# Shaping a nanobody's loops against a Bacteroidota toxin

The target is a toxin from Bacteroidota: MPKYDFLISIKAKEDLQRIWEYTFENWSENQADDYYLSIVNKIEQICDHPFSGIDCDFIRAGYRKAWIKSHVIFYRLASNHTIEIIRILHQKQDVNPDLFL

The starting nanobody, numbered sequentially like the target: QVQLQESGGGLVQAGGSLRLSCAASGRTVDDYTVGWFRQAPGKEREFVAAVPMFITTTYNADSVKGRFTISRDNAKNTVSLQMNSLKPEDTAVYYCAASRGVSTDPEEYDYWGQGTQVTVSS

Structure prediction before any mutation:
């Protein structure tokens, strides 16, 4: 199968930056780097298998989610073999549609 | 699909400073890991510094830590390398490169500029 490309929303970039900073402040720079890399690697895995995530129909049609460590990557399939990373939220965070605007 | 063009190279005395700029077109630099590499005559291309995609953290090779600072300016769609306390061993062609991964290995970078010469005299 052709590999999908990905786009990342402004909010998801901010999410990733906050995850790095939180991990750095509470653990170490090495652990922050490792966590960042694990999320990037998971995005690459989603690009290889774009339908592997779980449907999130109660949030919005077409949205899917996938887990990495303590976070959930929310994404959708866009046109032309592209996925869009919408948010990267902590697994214990309450999820409502306004988080995806 | 991103196109890169370096500028700012030149001749400088040891102890001096230069600022290299990498202008990007086609795509935003924020969507790529952007790295600076250098190649001296007779040597392999070596990693200098990088700013990973999506986050503001930066990484420098040990040989340039404390002297070189990489920064990304999304408004200008550029990545800059501020080079301070230059030494003759910093003499090289400097390349800007971009990747959709995170690496210090030049073979992992898909997009390259043409290079800009930096010469540091004693």
């Amino acid at each position: 199968m052709p590999k999908y490309d990905f786009l990342i929303s402004i909010k998801a970039k901010e999410d990733l930056q906050r995850i790095w900073e939180y991990t750095f402040e509470n653990w170490s720079e090495n652990q922050a780097d490792d966590y960042y890399l694990s999320i990037v690697n998971k995005i690459e895995q989603i690009c290889d298998h774009p339908f592997s995530g779980i449907d999130c129909d109660f949030i919005r049609a077409g949205y899917r989610k996938a887990w990495i460590k303590s976070h959930v990557i929310f994404y959708r399939l866009a046109s032309n073999h592209t996925i869009e990373i919408i948010r990267i939220l902590h697994q214990k965070q309450d999820v409502n549609p306004d988080l995806f605007l | 699909q991103v196109q890169l063009q370096e500028s700012g190279g030149g001749l400088v005395q040891a102890g001096g400073s230069l600022r290299l700029s990498c202008a990007a077109s086609g795509r935003t630099v924020d969507d790529y890991t952007v790295g600076w590499f250098r190649q001296a005559p007779g040597k392999e291309r070596e990693f200098v510094a990088a700013v990973p995609m999506f986050i503001t953290t930066t990484y420098n090779a040990d040989s340039v830590k404390g002297r070189f600072t990489i920064s990304r300016d999304n408004a200008k769609n550029t990545v800059s390398l501020q080079m301070n306390s230059l030494k003759p061993e910093d003499t090289a062609v400097y390349y800007c490169a971009a990747s959709r991964g995170v690496s210090t290995d030049p073979e992992e970078y898909d997009y390259w500029g043409q290079g800009t010469q930096v010469t540091v005299s004693s």

Nothing here is measured in a lab: every structure and every outcome is a computer prediction.

## CDR2 and its neighboring loops

Problem: Where is the I55Q variant predicted to land relative to the starting design, our initial template?

Solution: Below it. I55, in CDR2, rests against the target's L16, Q17, W20 and Y36. With glutamine, the complex cannot be modelled confidently. A polar amide probably suits this largely hydrophobic patch poorly.

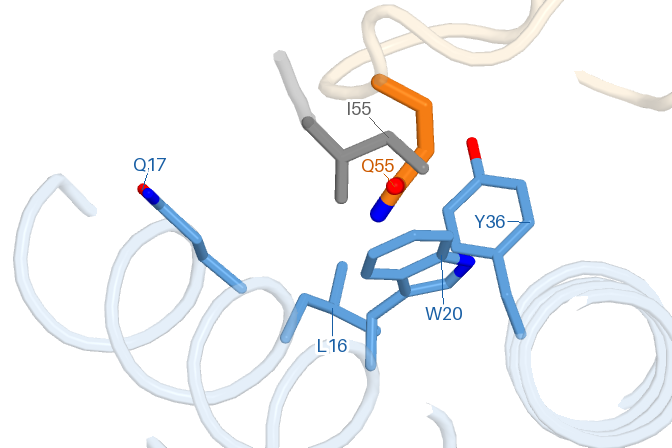
I55Q beside target L16, Q17, W20 and Y36, with the old side chain gray, the new one orange and target residues blue. Here and below, any dashes link polar atoms that lie close in one sampled model; the text counts only contacts that most of the models share.

Problem: Does T57I/V102R improve predicted binding?

Solution: Yes, and it becomes the template. Position 57 in CDR2 still meets the target's W20, now with a greasier side chain. In CDR3, V102 touches target Y36 and L37, whereas arginine lies against Y36 and D33 and forms a salt bridge with D33. Either mutation could be responsible.

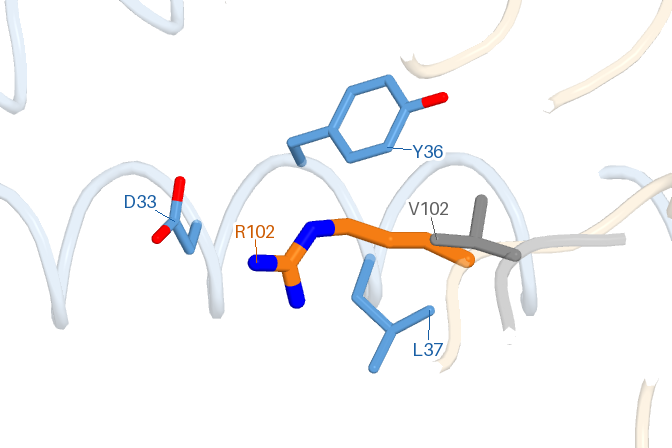
V102R with target D33, Y36 and L37.

Problem: Say we engineer in D30Y/M53I. Is the prediction a gain, a loss or no real change?

Solution: A large loss. In the template, D30 in CDR1 pairs with the target's K13, while M53 in CDR2 contacts target F6 and V40 and makes a backbone hydrogen bond to Y36. The variant has no reliable pose, so we cannot see which change does the damage.

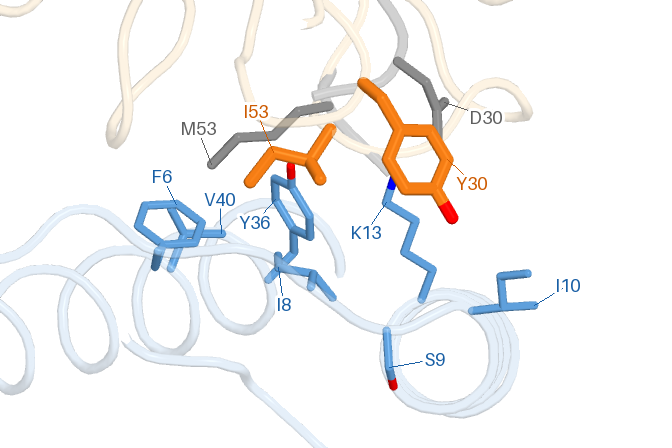
M53I and D30Y near target F6, K13, Y36 and V40.

Problem: Is P52W expected to hurt binding?

Solution: No, it helps, and we keep it. Proline and tryptophan at this CDR2 position both lean on the target's Y36. The broad indole ring plausibly covers more of that helix, and in later models it also reaches D33 and L37.

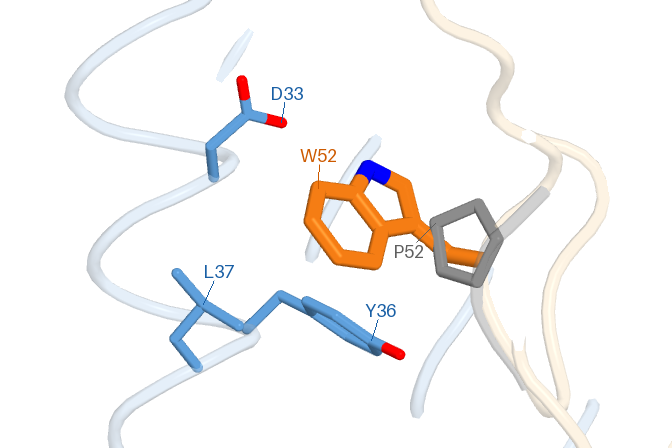
P52W with target D33, Y36 and L37.

## CDR3 and the acidic helix

Problem: Where does T104R land in the predictions, relative to the template?

Solution: Above it, so it is carried forward. T104 has no consistent partner, but the long, positive arginine forms a salt bridge with the target's E29. Binder Y59 also settles against E29, and I57 against target Q17, though two contacts elsewhere fade. Matching the helix's negative charge is the likely benefit.

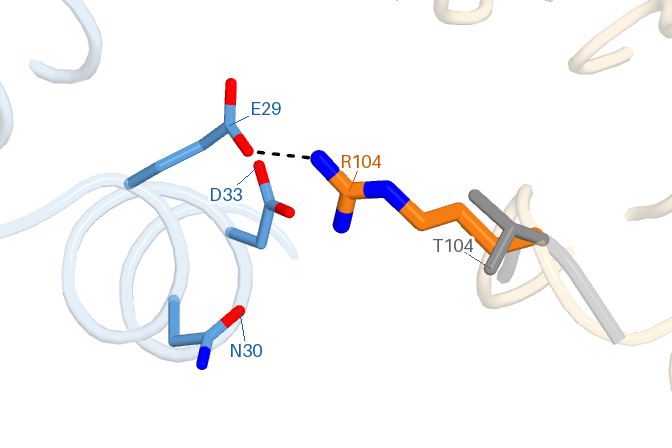
T104R near target E29, N30 and D33, with the old binder overlaid on the new pose.

## Around target K13 and W20

Problem: Does D30Y/I57V improve modelled binding?

Solution: No, it makes it much worse. Tyrosine gives up the salt bridge to target K13 and only grazes F6. The shorter valine keeps target W20 but loses Q17. The pose shifts, and binder M53 lets go of target Y36 and V40. Both variants with D30Y fare very badly, making it a suspect, though it is never tested alone.

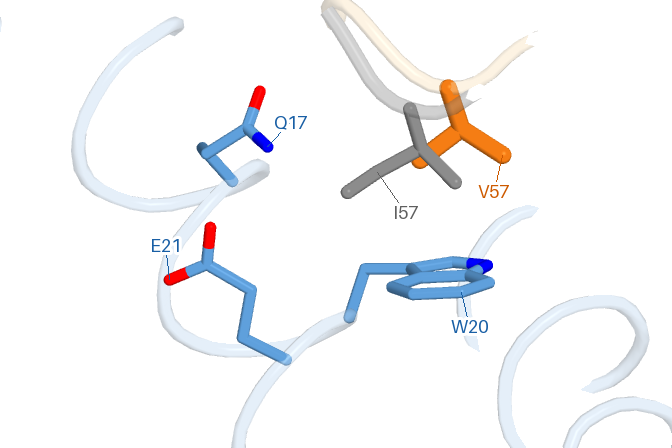
I57V with target Q17, W20 and E21.

Problem: Suppose we introduce F54L/I57V. Should we expect a gain, a loss or little change?

Solution: A loss. F54, in CDR2, contacts the target's F6, I8 and K13; leucine meets I8, L16 and Y36 instead. V57 again falls short of target Q17. The binder's D30 loses its salt bridge, while its R27 and D31 end up near like charges, target K3 and E44. The two mutations' effects cannot be separated.

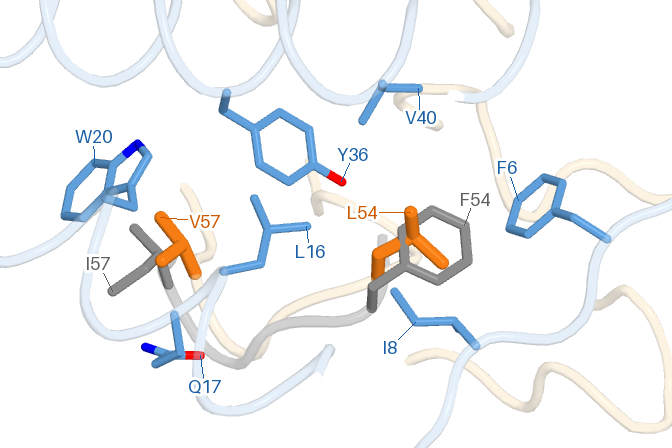
F54L and I57V among target F6, I8, L16, Q17, W20, Y36 and V40.

## The helix from target E29 to E44

Problem: Does G101A hurt predicted binding?

Solution: Yes. G101 in CDR3 just brushes the target's L37, and alanine makes no lasting contact. Despite some new contacts elsewhere, binder W52 loses target D33 and L37. Glycine may permit a loop shape or close approach that even a methyl group disturbs.

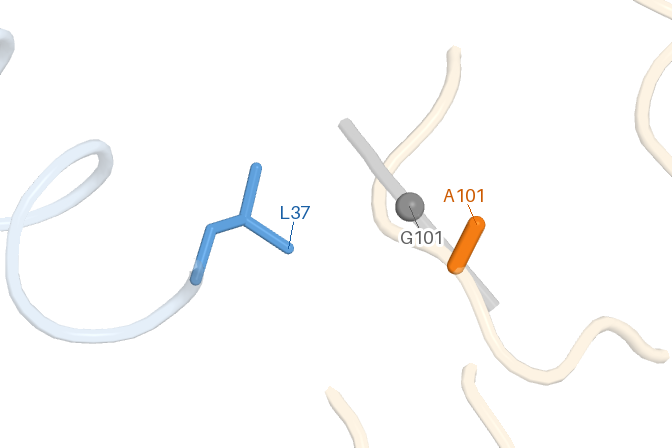
G101A beside target L37.

Problem: Where is D30T/Y59F computed to land against the template?

Solution: Below it. Y59, in CDR2, lies against the target's W20 and E29 and hydrogen bonds to D33. Phenylalanine lacks the hydroxyl and holds none of these contacts, and the bridge from binder R104 to E29 goes too. The hydroxyl may anchor this region, but T30 also drops the salt bridge to target K13, so blame is uncertain.

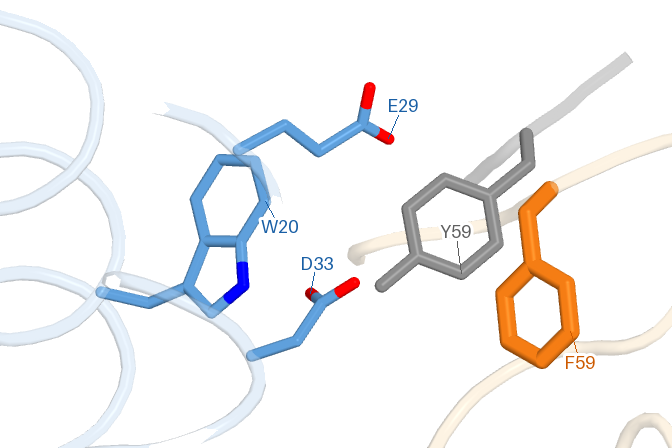
Y59F with target W20, E29 and D33.

Problem: Is Y59W predicted to improve binding?

Solution: No, it makes it far worse, leaving no trustworthy pose. This lone mutation shows that an aromatic ring is not enough. Tyrosine's size and hydroxyl seem matched to the space by target W20, E29 and D33, where tryptophan is bulkier and offers different hydrogen-bond geometry.

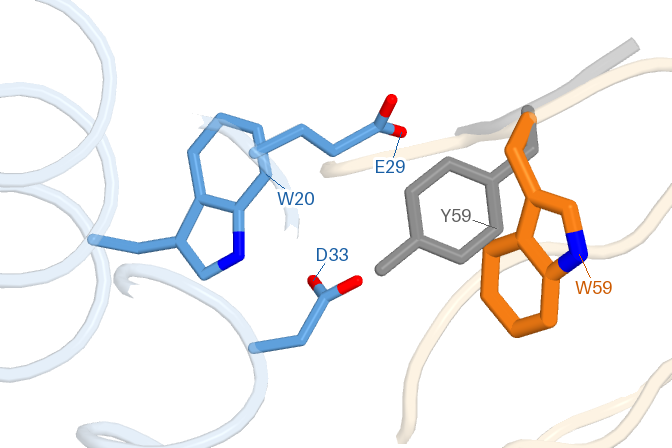
Y59W with target W20, E29 and D33.

Problem: Say we build M53P/R102S. Gain, loss or no real change in modelled binding?

Solution: Loss. Proline preserves position 53's contacts with target Y36 but misses V40. Serine touches target L37 but cannot replace R102's salt bridge, which in this template goes to D34. Binder R104 also parts from target E29. Weaker charge pairing is a plausible cause, although proline may contribute.

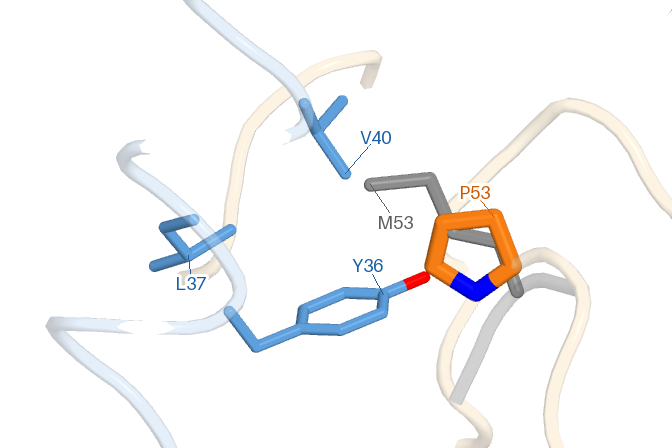
M53P with target Y36, L37 and V40.

Problem: Does Y59N/R102M hurt binding in the model?

Solution: Yes, badly, and no convincing pose emerges. Asparagine lacks the ring that Y59 sets against target W20 and E29, and is probably too short to reach D33. Methionine has much of arginine's length but no charge for target D34. Either loss could matter.

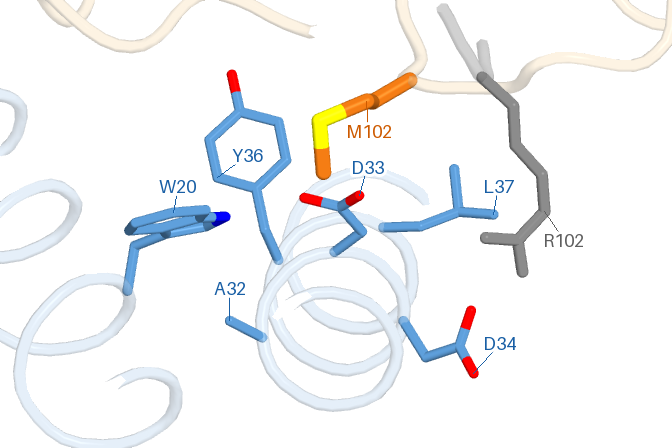
R102M near target W20, D33, D34, Y36 and L37.

## The patch between the helices

Problem: Where does the prediction put I55M relative to the template?

Solution: Far below it. Methionine touches the same target residues as isoleucine, L16, Q17, W20 and Y36, so the local contacts do not explain the drop. Further off, binder Y59 loses its hydrogen bond to target D33, and R100 its salt bridge to target E44. Perhaps the stiffer, branched isoleucine seats the loop better.

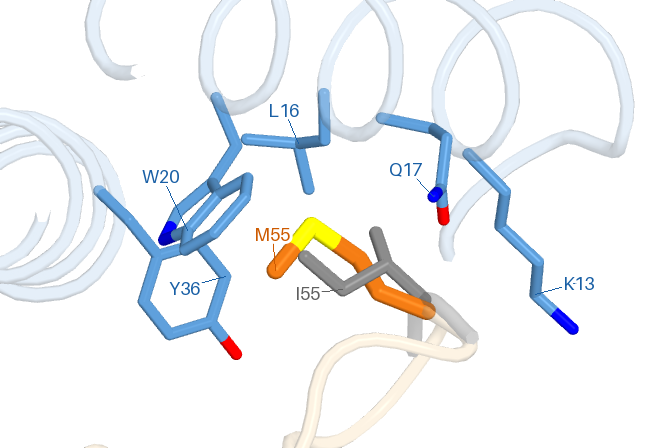
I55M among target K13, L16, Q17, W20 and Y36.

Problem: Is I55V/G101A expected to improve binding?

Solution: No, it makes it worse. Valine, one carbon smaller, keeps target L16, Q17 and Y36 but misses W20. A101 again loses the light touch on target L37, and binder W52 leaves L37 too. Since G101A is unfavorable alone, valine's own cost is unclear.

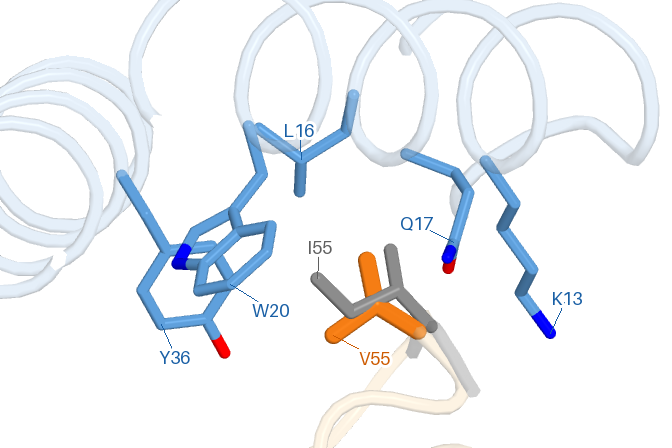
I55V among target K13, L16, Q17, W20 and Y36.

## The CDR3 loop and its CDR1 neighbor

Problem: Say we engineer in R100K/G101S. Is a gain, a loss or no real change predicted?

Solution: A large loss. Lysine keeps the positive charge but not R100's salt bridge to target E44, and serine loses glycine's slight contact with L37. The bridges from binder R102 and R104 to target D34 and E29 vanish too, suggesting that one or both mutations unsettle the whole loop.

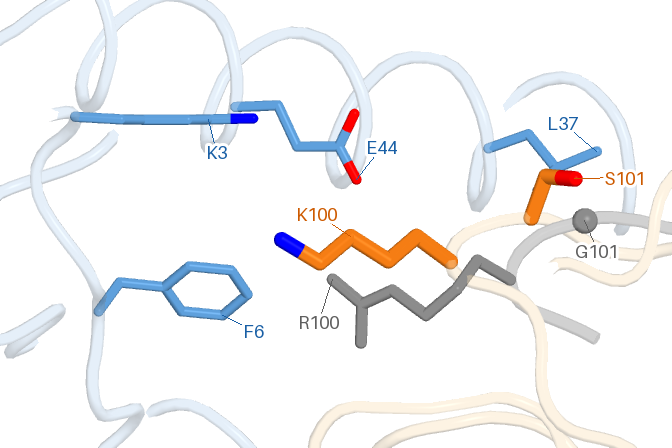
R100K and G101S with target K3, F6, L37 and E44.

Problem: Does D30S/S103P hurt computed binding?

Solution: No, it helps, and it becomes the template. Serine gives up D30's salt bridge to target K13, so that pairing is dispensable here. S103 has no regular partner, whereas proline rests on target D33 and may stiffen CDR3. Binder Y59 gains a hydrogen bond to target W20 and R102 meets N30, while binder M53 leaves Y36 and V40. Neither mutation can take sole credit.

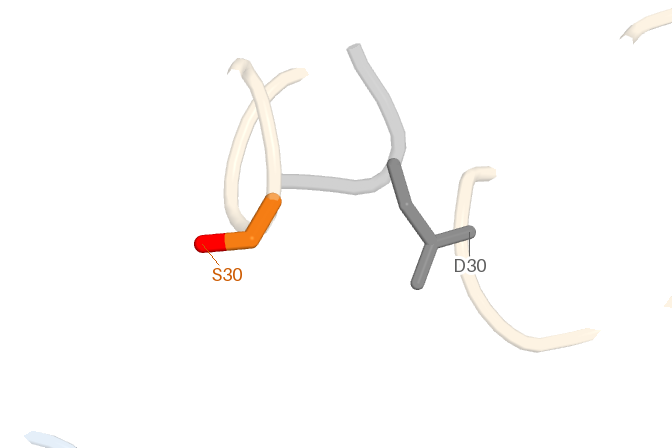
D30S, with the old binder overlaid on the new pose and no target residue near enough to draw.

Problem: Where is T33A/F54L predicted to land relative to the template?

Solution: Above it, and we keep both. Binder position 33, in CDR1, makes no stable target contact before or after. F54 sits against target F6, I8, K13 and V40, while leucine only skims I8, K13, L16, Y36 and V40. These contacts do not explain the gain. F54L lost earlier alongside I57V, so its companion mutation or the template evidently matters.

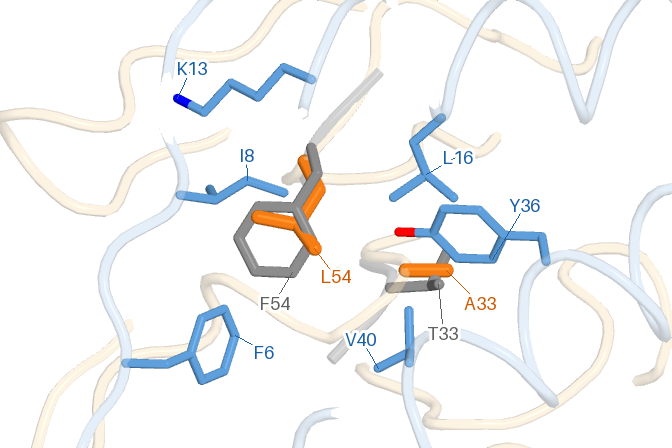
F54L and T33A, with target F6, I8, K13, L16, Y36 and V40.

## What this target wants

The best design carries D30S/T33A/P52W/F54L/T57I/V102R/S103P/T104R. It is predicted to bind far better than the starting nanobody, with a confidently modelled interface.

Its sequence is: QVQLQESGGGLVQAGGSLRLSCAASGRTVSDYAVGWFRQAPGKEREFVAAVWMLITITYNADSVKGRFTISRDNAKNTVSLQMNSLKPEDTAVYYCAASRGRPRDPEEYDYWGQGTQVTVSS

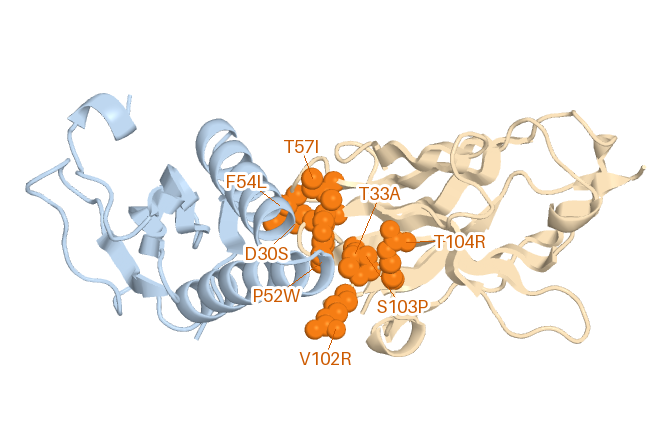
The final complex, with the target pale blue, the binder pale orange and the changed side chains as orange spheres.

The predictions favor hydrophobic CDR2 side chains of the right shape across the target's helices. Binder I55 fits among L16, Q17, W20 and Y36, W52 covers D33, Y36 and L37, and I57 rests on Q17 and W20. The binder's T56, never varied, hydrogen bonds to Q17, and its Y59 supplies both a ring and a hydroxyl by W20, E29 and D33.

In CDR3, they favor positive charge facing the acidic helix: R104 for target E29 and, with less direct evidence, R102 for D34. Glycine is preferred at binder position 101, and proline is accommodated at 103. The salt bridge to target K13 and tight packing by binder residue 54 appear optional.

The clearest things to avoid, by these predictions, are glutamine or methionine at binder position 55, tryptophan at 59 and alanine at 101. D30Y, I57V, R100K, the other Y59 replacements and neutral residues at 102 also deserve caution, though they lose only in combination with other mutations.